# Reading a minibinder's interface with a Chlorovirus protein

Look first at a phenylalanine, the only aromatic residue in the site we are examining. It sits amid leucines, isoleucines and valines on a pair of helices edged with acidic side chains. This surface belongs to our target, a double-stranded DNA-binding protein from Chlorovirus.

Target sequence: MATFIKNVERYVELHKNLAEAAKTTKDMRKEKTILGKELLEYMMQHQIADHVHDGFEIINKIREVKNKLSVEMIENMLENFVNENLDAEKIDRIVNAIVESEMSGDTKNALVVKKVKEPKKPRGKKGQDTETEGDYGLE

Starting minibinder, 74 residues: SPMEMLSELARRVRRVGEAGGSDAFEELKALLRELLEILRAAKRSGELTPAVFREIVDVFMMILYYMKKVVEAQ

Folding the sequences together gives this model.
Amino acid sequence: MATFIKNVERYVELHKNLAEAAKTTKDMRKEKTILGKELLEYMMQHQIADHVHDGFEIINKIREVKNKLSVEMIENMLENFVNENLDAEKIDRIVNAIVESEMSGDTKNALVVKKVKEPKKPRGKKGQDTETEGDYGLE
Amino acid sequence: SPMEMLSELARRVRRVGEAGGSDAFEELKALLRELLEILRAAKRSGELTPAVFREIVDVFMMILYYMKKVVEAQ
């Protein structure tokens, strides 16, 4: 009986701690996403390609866009515009949809973070050679 | 060919858009109809290559650019 009660107590404690850790992780990811957008905008404005901090490198990287225009999308847009009255707002919406979509080969800038590769020591004997990379791109 | 038709259409779009007359919006809308027909004809004839499709999108964006300029000028 005493062992069962101790195991129940520990099981419930772990359940609560894991729930709190998950909430904390979610909040940190949200903040990191916001900061990543701000950093990317600043780096683009000031033509900064990368920056190193505390063994990590943040990089303004060109990435291929995931959403691509299709013939069907363009045909439907054209049909709608030919048959309807257009105003400035409707024109803006379509232009933005096309700009945000890309055809094969188009790219976007994205913020990437990775651990800086440790340089190998010049010959001789050497210490441990350790590398770790993380990629937390903002899309 | 579709590319020749698109090149001619693009020249007409620039001329109408740069002139910006009182009928420019309706003329640009008529050019949209022509663009749609070029797309459809290229589909039917099997000539809708990636290059033709890219040109269609470019001309579409050009027409939209000038239509917005005309609306904003009024």
């Amino acid at each position: 009986m005493a062992t069962f009660i101790k195991n129940v107590e520990r099981y419930v404690e772990l359940h609560k701690n894991l729930a709190e850790a998950a909430k904390t992780t979610k909040d940190m990811r949200k903040e990191k996403t916001i900061l990543g957008k701000e950093l990317l905008e600043y780096m683009m404005q000031h033509q900064i390609a990368d920056h190193v901090h505390d063994g990590f490198e943040i990089i303004n990287k060109i990435r291929e866009v995931k959403n691509k225009l299709s013939v069907e999308m363009i045909e439907n847009m054209l049909e709608n515009f030919v048959n309807e009255n257009l105003d400035a707002e409707k024109i803006d919406r379509i232009v933005n949809a096309i700009v945000e979509s890309e055809m094969s080969g188009d790219t976007k800038n994205a913020l990437v973070v990775k651990k800086v590769k440790e340089p190998k020591k010049p010959r001789g004997k050497k210490g441990q050679d350790t590398e770790t990379e993380g990629d937390y791109g903002l899309e | 060919s579709p590319m020749e038709m698109l090149s001619e259409l693009a020249r007409r779009v620039r001329r109408v858009g740069e002139a910006g007359g009182s009928d420019a919006f309706e003329e640009l809308k008529a050019l949209l109809r022509e663009l749609l027909e070029i797309l459809r004809a290229a589909k039917r004839s099997g000539e809708l290559t990636p290059a033709v499709f890219r040109e269609i999108v470019d001309v579409f964006m050009m027409i939209l650019y000038y239509m917005k300029k005309v609306v904003e000028a009024q």

All structures and binding outcomes here are computed, not measured.

That phenylalanine is the target's Phe81. The binder meets it with Leu32 from its second helix and Phe60 and Leu64 from its third. We build each mutant on the best sequence so far, the working design, and compare the two.

## 1. A30E

The binder bearing A30E is predicted to perform like the working design. Neither alanine nor glutamate at this second-helix position makes lasting contact with the target, so the new charge probably has little to act on. We keep alanine.

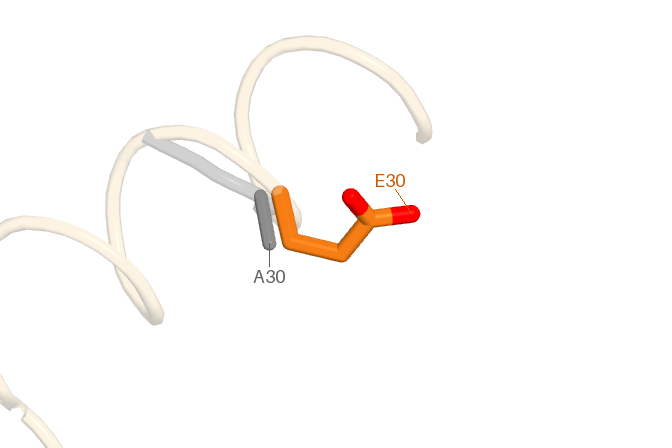
A30E, with the old side chain gray and the new one orange; target residues, blue in other close-ups, are too distant to be drawn. In every panel, a dashed line is a polar contact in that particular model; the text counts only contacts that most of the models share.

## 2. L35F+V57R

The computed binding outcome for L35F+V57R is a large loss. The binder's Leu35 ordinarily rests on target Leu78, and its Val57 on target Leu69 and Ile74. The mutant cannot be placed reliably. An oversized ring or a charge against hydrocarbon could each be responsible.

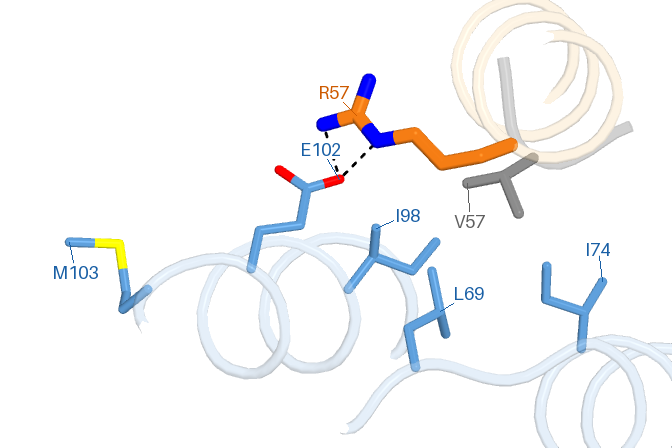
V57R with target Leu69, Ile74, Ile98, Glu102 and Met103.

## 3. L64F+K68Q

The L64F+K68Q mutant is expected to lose much of its affinity. Before the change, binder Leu64 nestles among target Phe81, Ile91 and Val95, while binder Lys68 forms a salt bridge to target Asp92. Afterward, no trustworthy arrangement emerges. Phenylalanine may crowd the patch, and neutral glutamine cannot supply the ion pair.

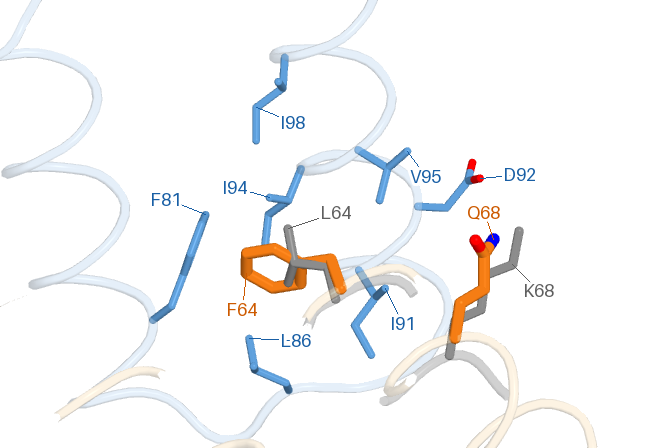
L64F+K68Q with target residues including Phe81, Ile91, Asp92 and Val95.

## 4. R40K+L48K

In the prediction, R40K+L48K leaves binding about as it is. Binder Arg40 pairs with target Glu75 and Glu79; lysine keeps only Glu79. In the binder's loop, Lys48 leans on target Val71 as leucine does, presumably through its hydrocarbon stem. The pair is tolerated, but we don't carry it forward.

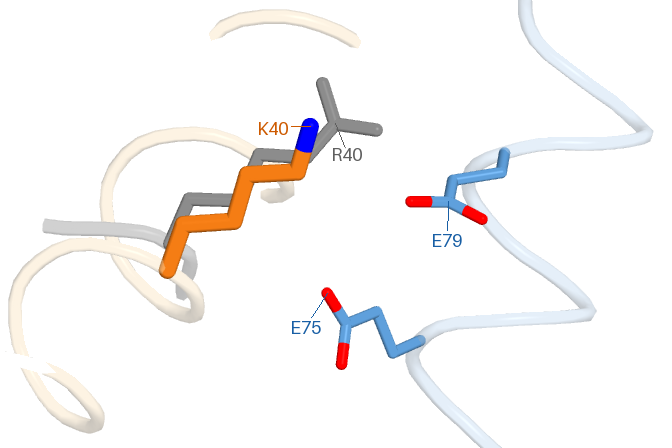
R40K with target Glu75 and Glu79.

## 5. I56F+F60D

Under I56F+F60D, predicted affinity goes down sharply. Binder Ile56 only grazes target Ile74, but binder Phe60 lies across target Ile74, Met77, Leu78, Phe81, Ile94 and Ile98. Burying aspartate there is likely very costly, although with two replacements and no dependable structure, we cannot apportion the blame.

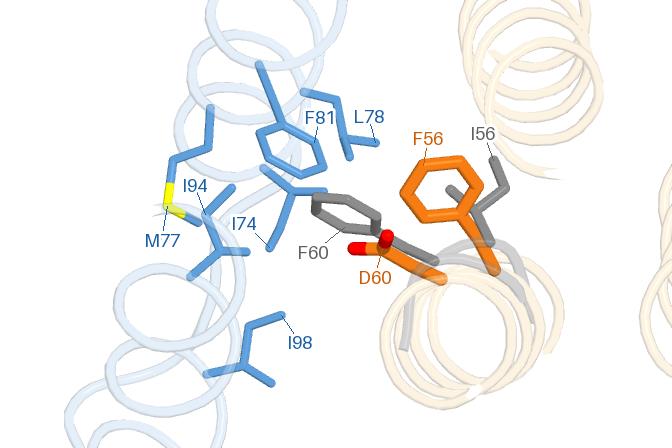
I56F+F60D with target Ile74, Met77, Leu78, Phe81, Ile94 and Ile98.

## 6. L36Y+L64W

The modelled outcome of L36Y+L64W is a greatly destabilized complex. Binder Leu36 normally touches target Leu78 and Glu79, and binder Leu64 sits in the hydrophobic patch beside target Phe81. Where the new rings go is uncertain, but again a bulky residue at 64 accompanies a large loss, suggesting limited room.

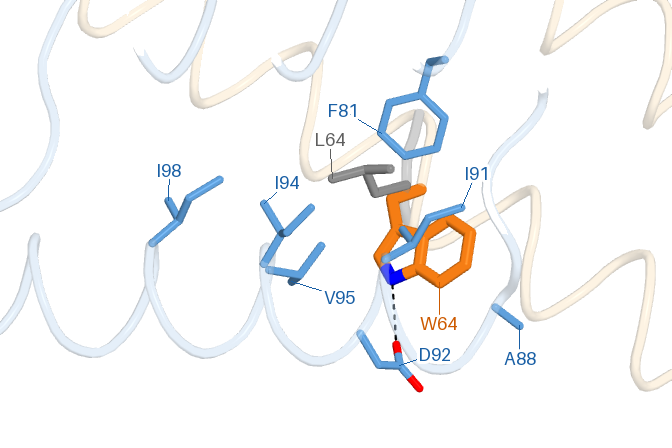
L64W with target residues including Phe81, Ile91, Ile94 and Val95.

## 7. L32I+L48W

The binder bearing L32I+L48W is predicted to underperform the working design. Its Ile32 retains target Leu78 and Phe81 but lets go of Val82, while its Trp48 still meets target Val71. Binder Lys29 also loses its hydrogen bond to the target's Glu84 backbone. Isoleucine's branching may disturb this corner, though tryptophan could contribute to the loss.

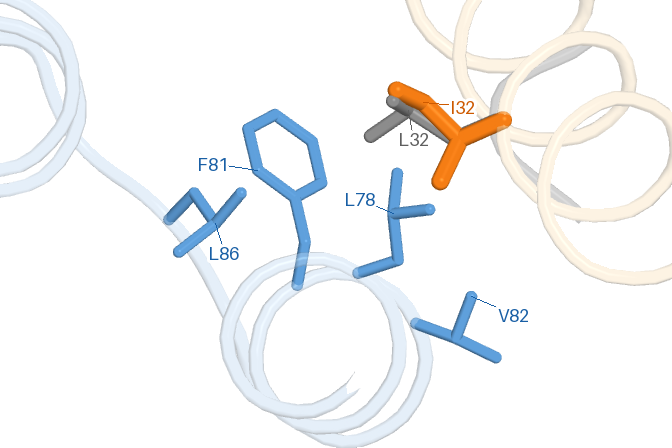
L32I with target Leu78, Phe81, Val82 and Leu86.

## 8. F25Y

For F25Y, the computed binding outcome is a gain. Binder Phe25 rests against Leu86 in the target's loop. Tyrosine instead lies against target Asn85 and hydrogen-bonds to the Leu86 backbone. Nearby, binder Lys29 and Arg33 gain hydrogen bonds to target Asn85 and the Val82 backbone, respectively.

Loops often leave backbone groups available for bonding, which plausibly explains why a hydroxyl suits this spot. Tyr25 joins the working design.

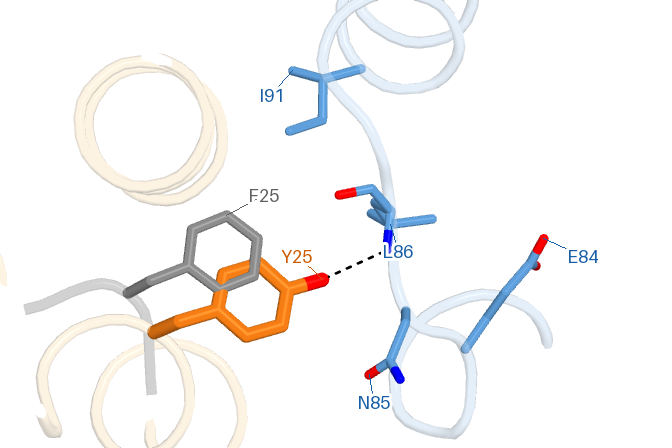
F25Y with target Glu84, Asn85, Leu86 and Ile91.

## 9. F53W

The F53W mutant is expected to lose affinity. Both rings, on the binder's third helix, touch target Leu69, Ser70, Val71 and Ile74, so these contacts don't explain the drop. Elsewhere, binder Val57 leaves target Ile74 and binder Leu64 leaves target Ile94; perhaps the larger ring nudges the helix outward. Phe53 stays.

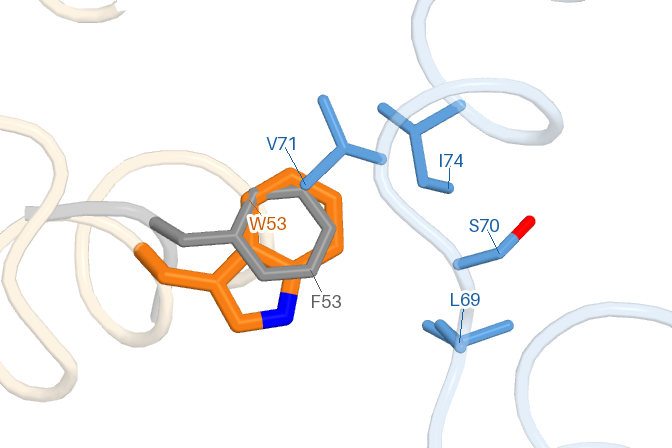
F53W with target Leu69, Ser70, Val71 and Ile74.

## 10. K29N+L36R

As modelled, K29N+L36R strengthens binding. Binder Leu36 merely lies against target Leu78 and Glu79. Arginine keeps Leu78, adds Val82 and forms a salt bridge with Glu79: a long stem with a charged tip seems suited to this boundary between oily and acidic surface.

Meanwhile, binder position 29 trades its hydrogen bond to target Asn85 for bonds to the side chain and backbone of Asn83. Either replacement could drive the gain, and both go forward.

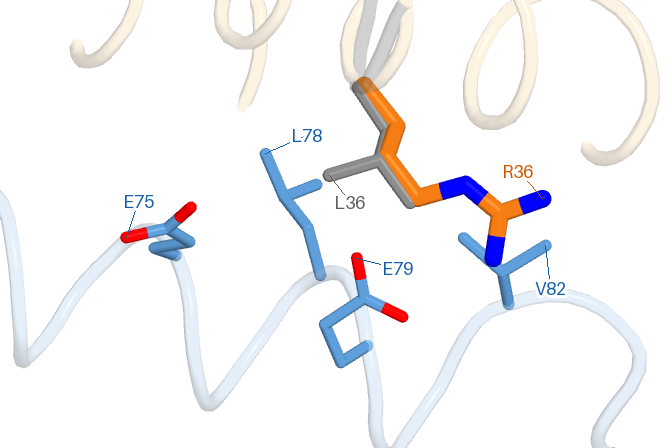
L36R with target Glu75, Leu78, Glu79 and Val82.

## 11. R36I

Under R36I, predicted affinity goes down. Isoleucine preserves contact with target Leu78 and Val82 but cannot pair with Glu79. Binder Asn29 also shifts from target Asn83 to the Val82 backbone. This single replacement supports a role for arginine itself, probably through its charge, so we retain Arg36.

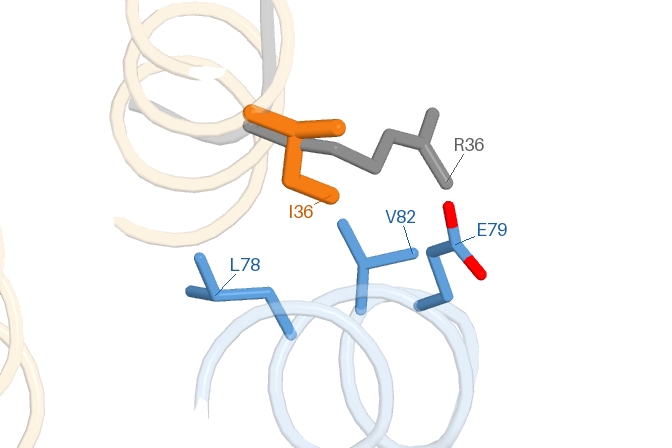
R36I with target Leu78, Glu79 and Val82.

## 12. L39G+L64P

L39G+L64P is computed to destabilize the complex severely. It removes binder Leu39 from target Glu75, and binder Leu64 from target Ile91, Ile94 and Val95, leaving no convincing docked structure. Glycine loosens helices and proline interrupts their hydrogen bonding, so the fold may suffer along with the packing.

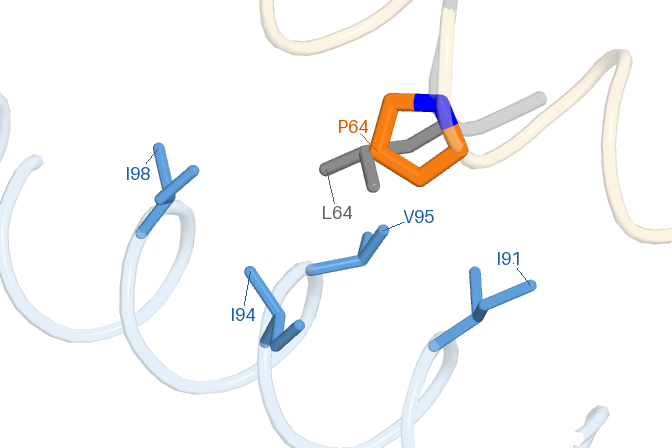
L64P, laid onto the working design's pose, with target Ile91, Ile94, Val95 and Ile98.

## 13. N29S+K68R

The binder bearing N29S+K68R is predicted to perform much like the working design. Its Ser29 bonds to the target's Val82 backbone instead of Asn83. Its Arg68 preserves lysine's contact with target Ile91 and salt bridge to Asp92, and also reaches Ala88. Similar chemistry apparently suffices, and the working design stands.

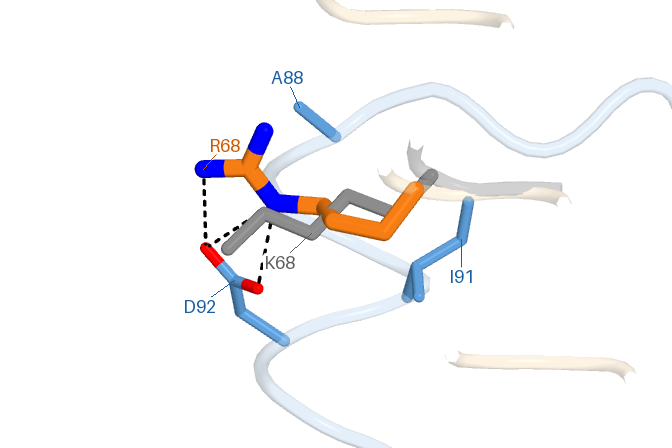
K68R with target Ala88, Ile91 and Asp92.

## 14. L64E

The modelled binding outcome for L64E is a large loss. No reliable complex emerges, but this time binder position 64 changes alone. Glutamate would put a charge where leucine meets target Ile91, Ile94 and Val95, near acidic Asp92. We infer that this position needs a nonpolar side chain.

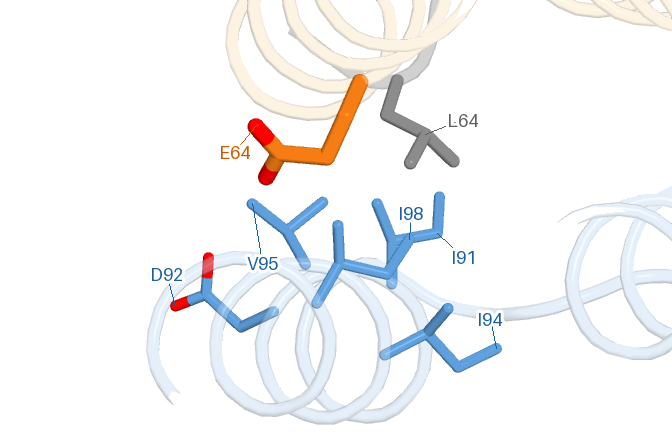
L64E with target Ile91, Asp92, Ile94, Val95 and Ile98.

## 15. R33L+V57E

The R33L+V57E mutant is expected to lose a great deal of affinity. Binder Leu33 still touches target Val82 but lacks arginine's hydrogen bond to Asn83. Binder Glu57 gives up valine's contact with target Ile74 and sits against Glu102, like charge beside like. The binder shifts, breaking the bridge from its Arg36 to target Glu79. Repulsion is a plausible cause, though not an isolated one.

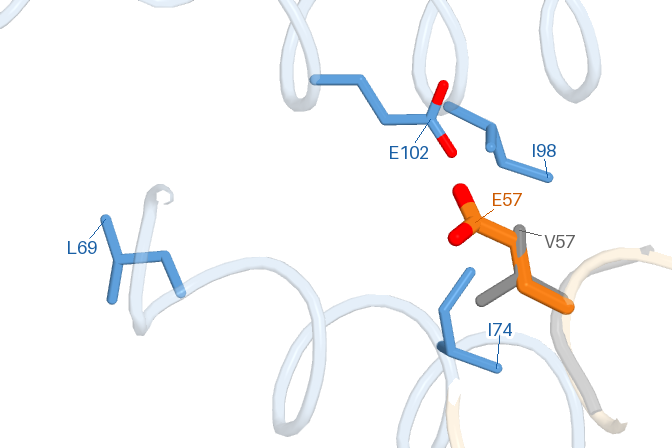
V57E with target Leu69, Ile74, Ile98 and Glu102.

## 16. N29K+L32G

In the prediction, N29K+L32G strengthens binding. Binder Leu32 presses on target Leu78 and Val82, whereas glycine hardly reaches them. Lysine, back at binder position 29, gives up target Asn83 but hydrogen-bonds to the backbones of Phe81, Val82 and Glu84, and lies along Val82 and Leu86. Binder Phe60 also gains contact with target Phe81 and Ile94, and binder Leu35 with target Leu78.

Removing a side chain may make room for lysine to reach the end of the target's helix. We cannot separate the two effects, and both replacements are kept.

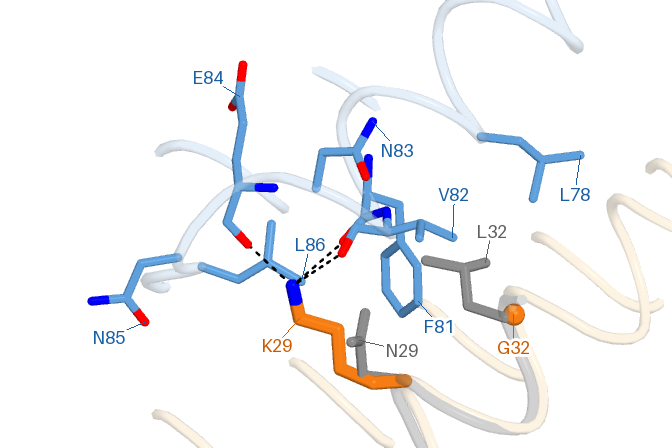
N29K+L32G with target Leu78 and Phe81 through Leu86.

## What this target wants

The best design overall carries F25Y+L32G+L36R and is predicted to bind far better than the start.

Final sequence: SPMEMLSELARRVRRVGEAGGSDAYEELKALGRELREILRAAKRSGELTPAVFREIVDVFMMILYYMKKVVEAQ

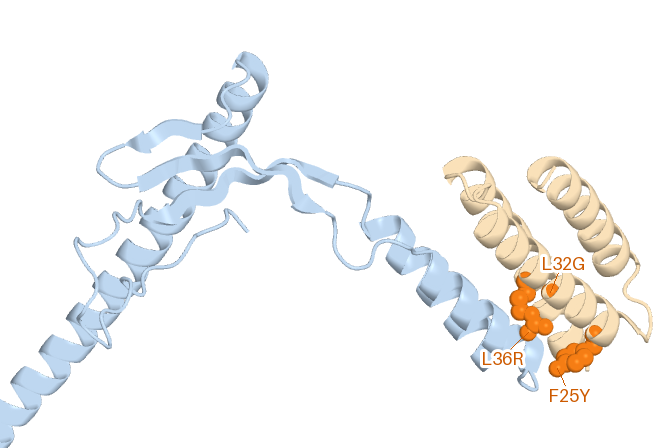
The final complex, with the target pale blue, the binder pale orange and side chains that differ from the start as orange spheres.

The predictions favor a hydrophobic center on the binder's third helix: Phe53, Val57, Phe60 and Leu64, the last two meeting target Phe81. Around it they favor positive side chains, with binder Arg36 and Arg40 facing target Glu79, binder Lys43 facing target Glu75, and binder Lys68 facing target Asp92. Either lysine or arginine appears acceptable at 40 and 68. Toward the target's loop, they favor backbone hydrogen bonds from the binder's Tyr25 and Lys29, the latter paired with a small Gly32.

They disfavor charge at binder position 64, tryptophan at 53 and isoleucine in place of Arg36. Less directly, the double mutants warn against charges at 57 and 60, aromatic rings at 64, and proline within the third helix.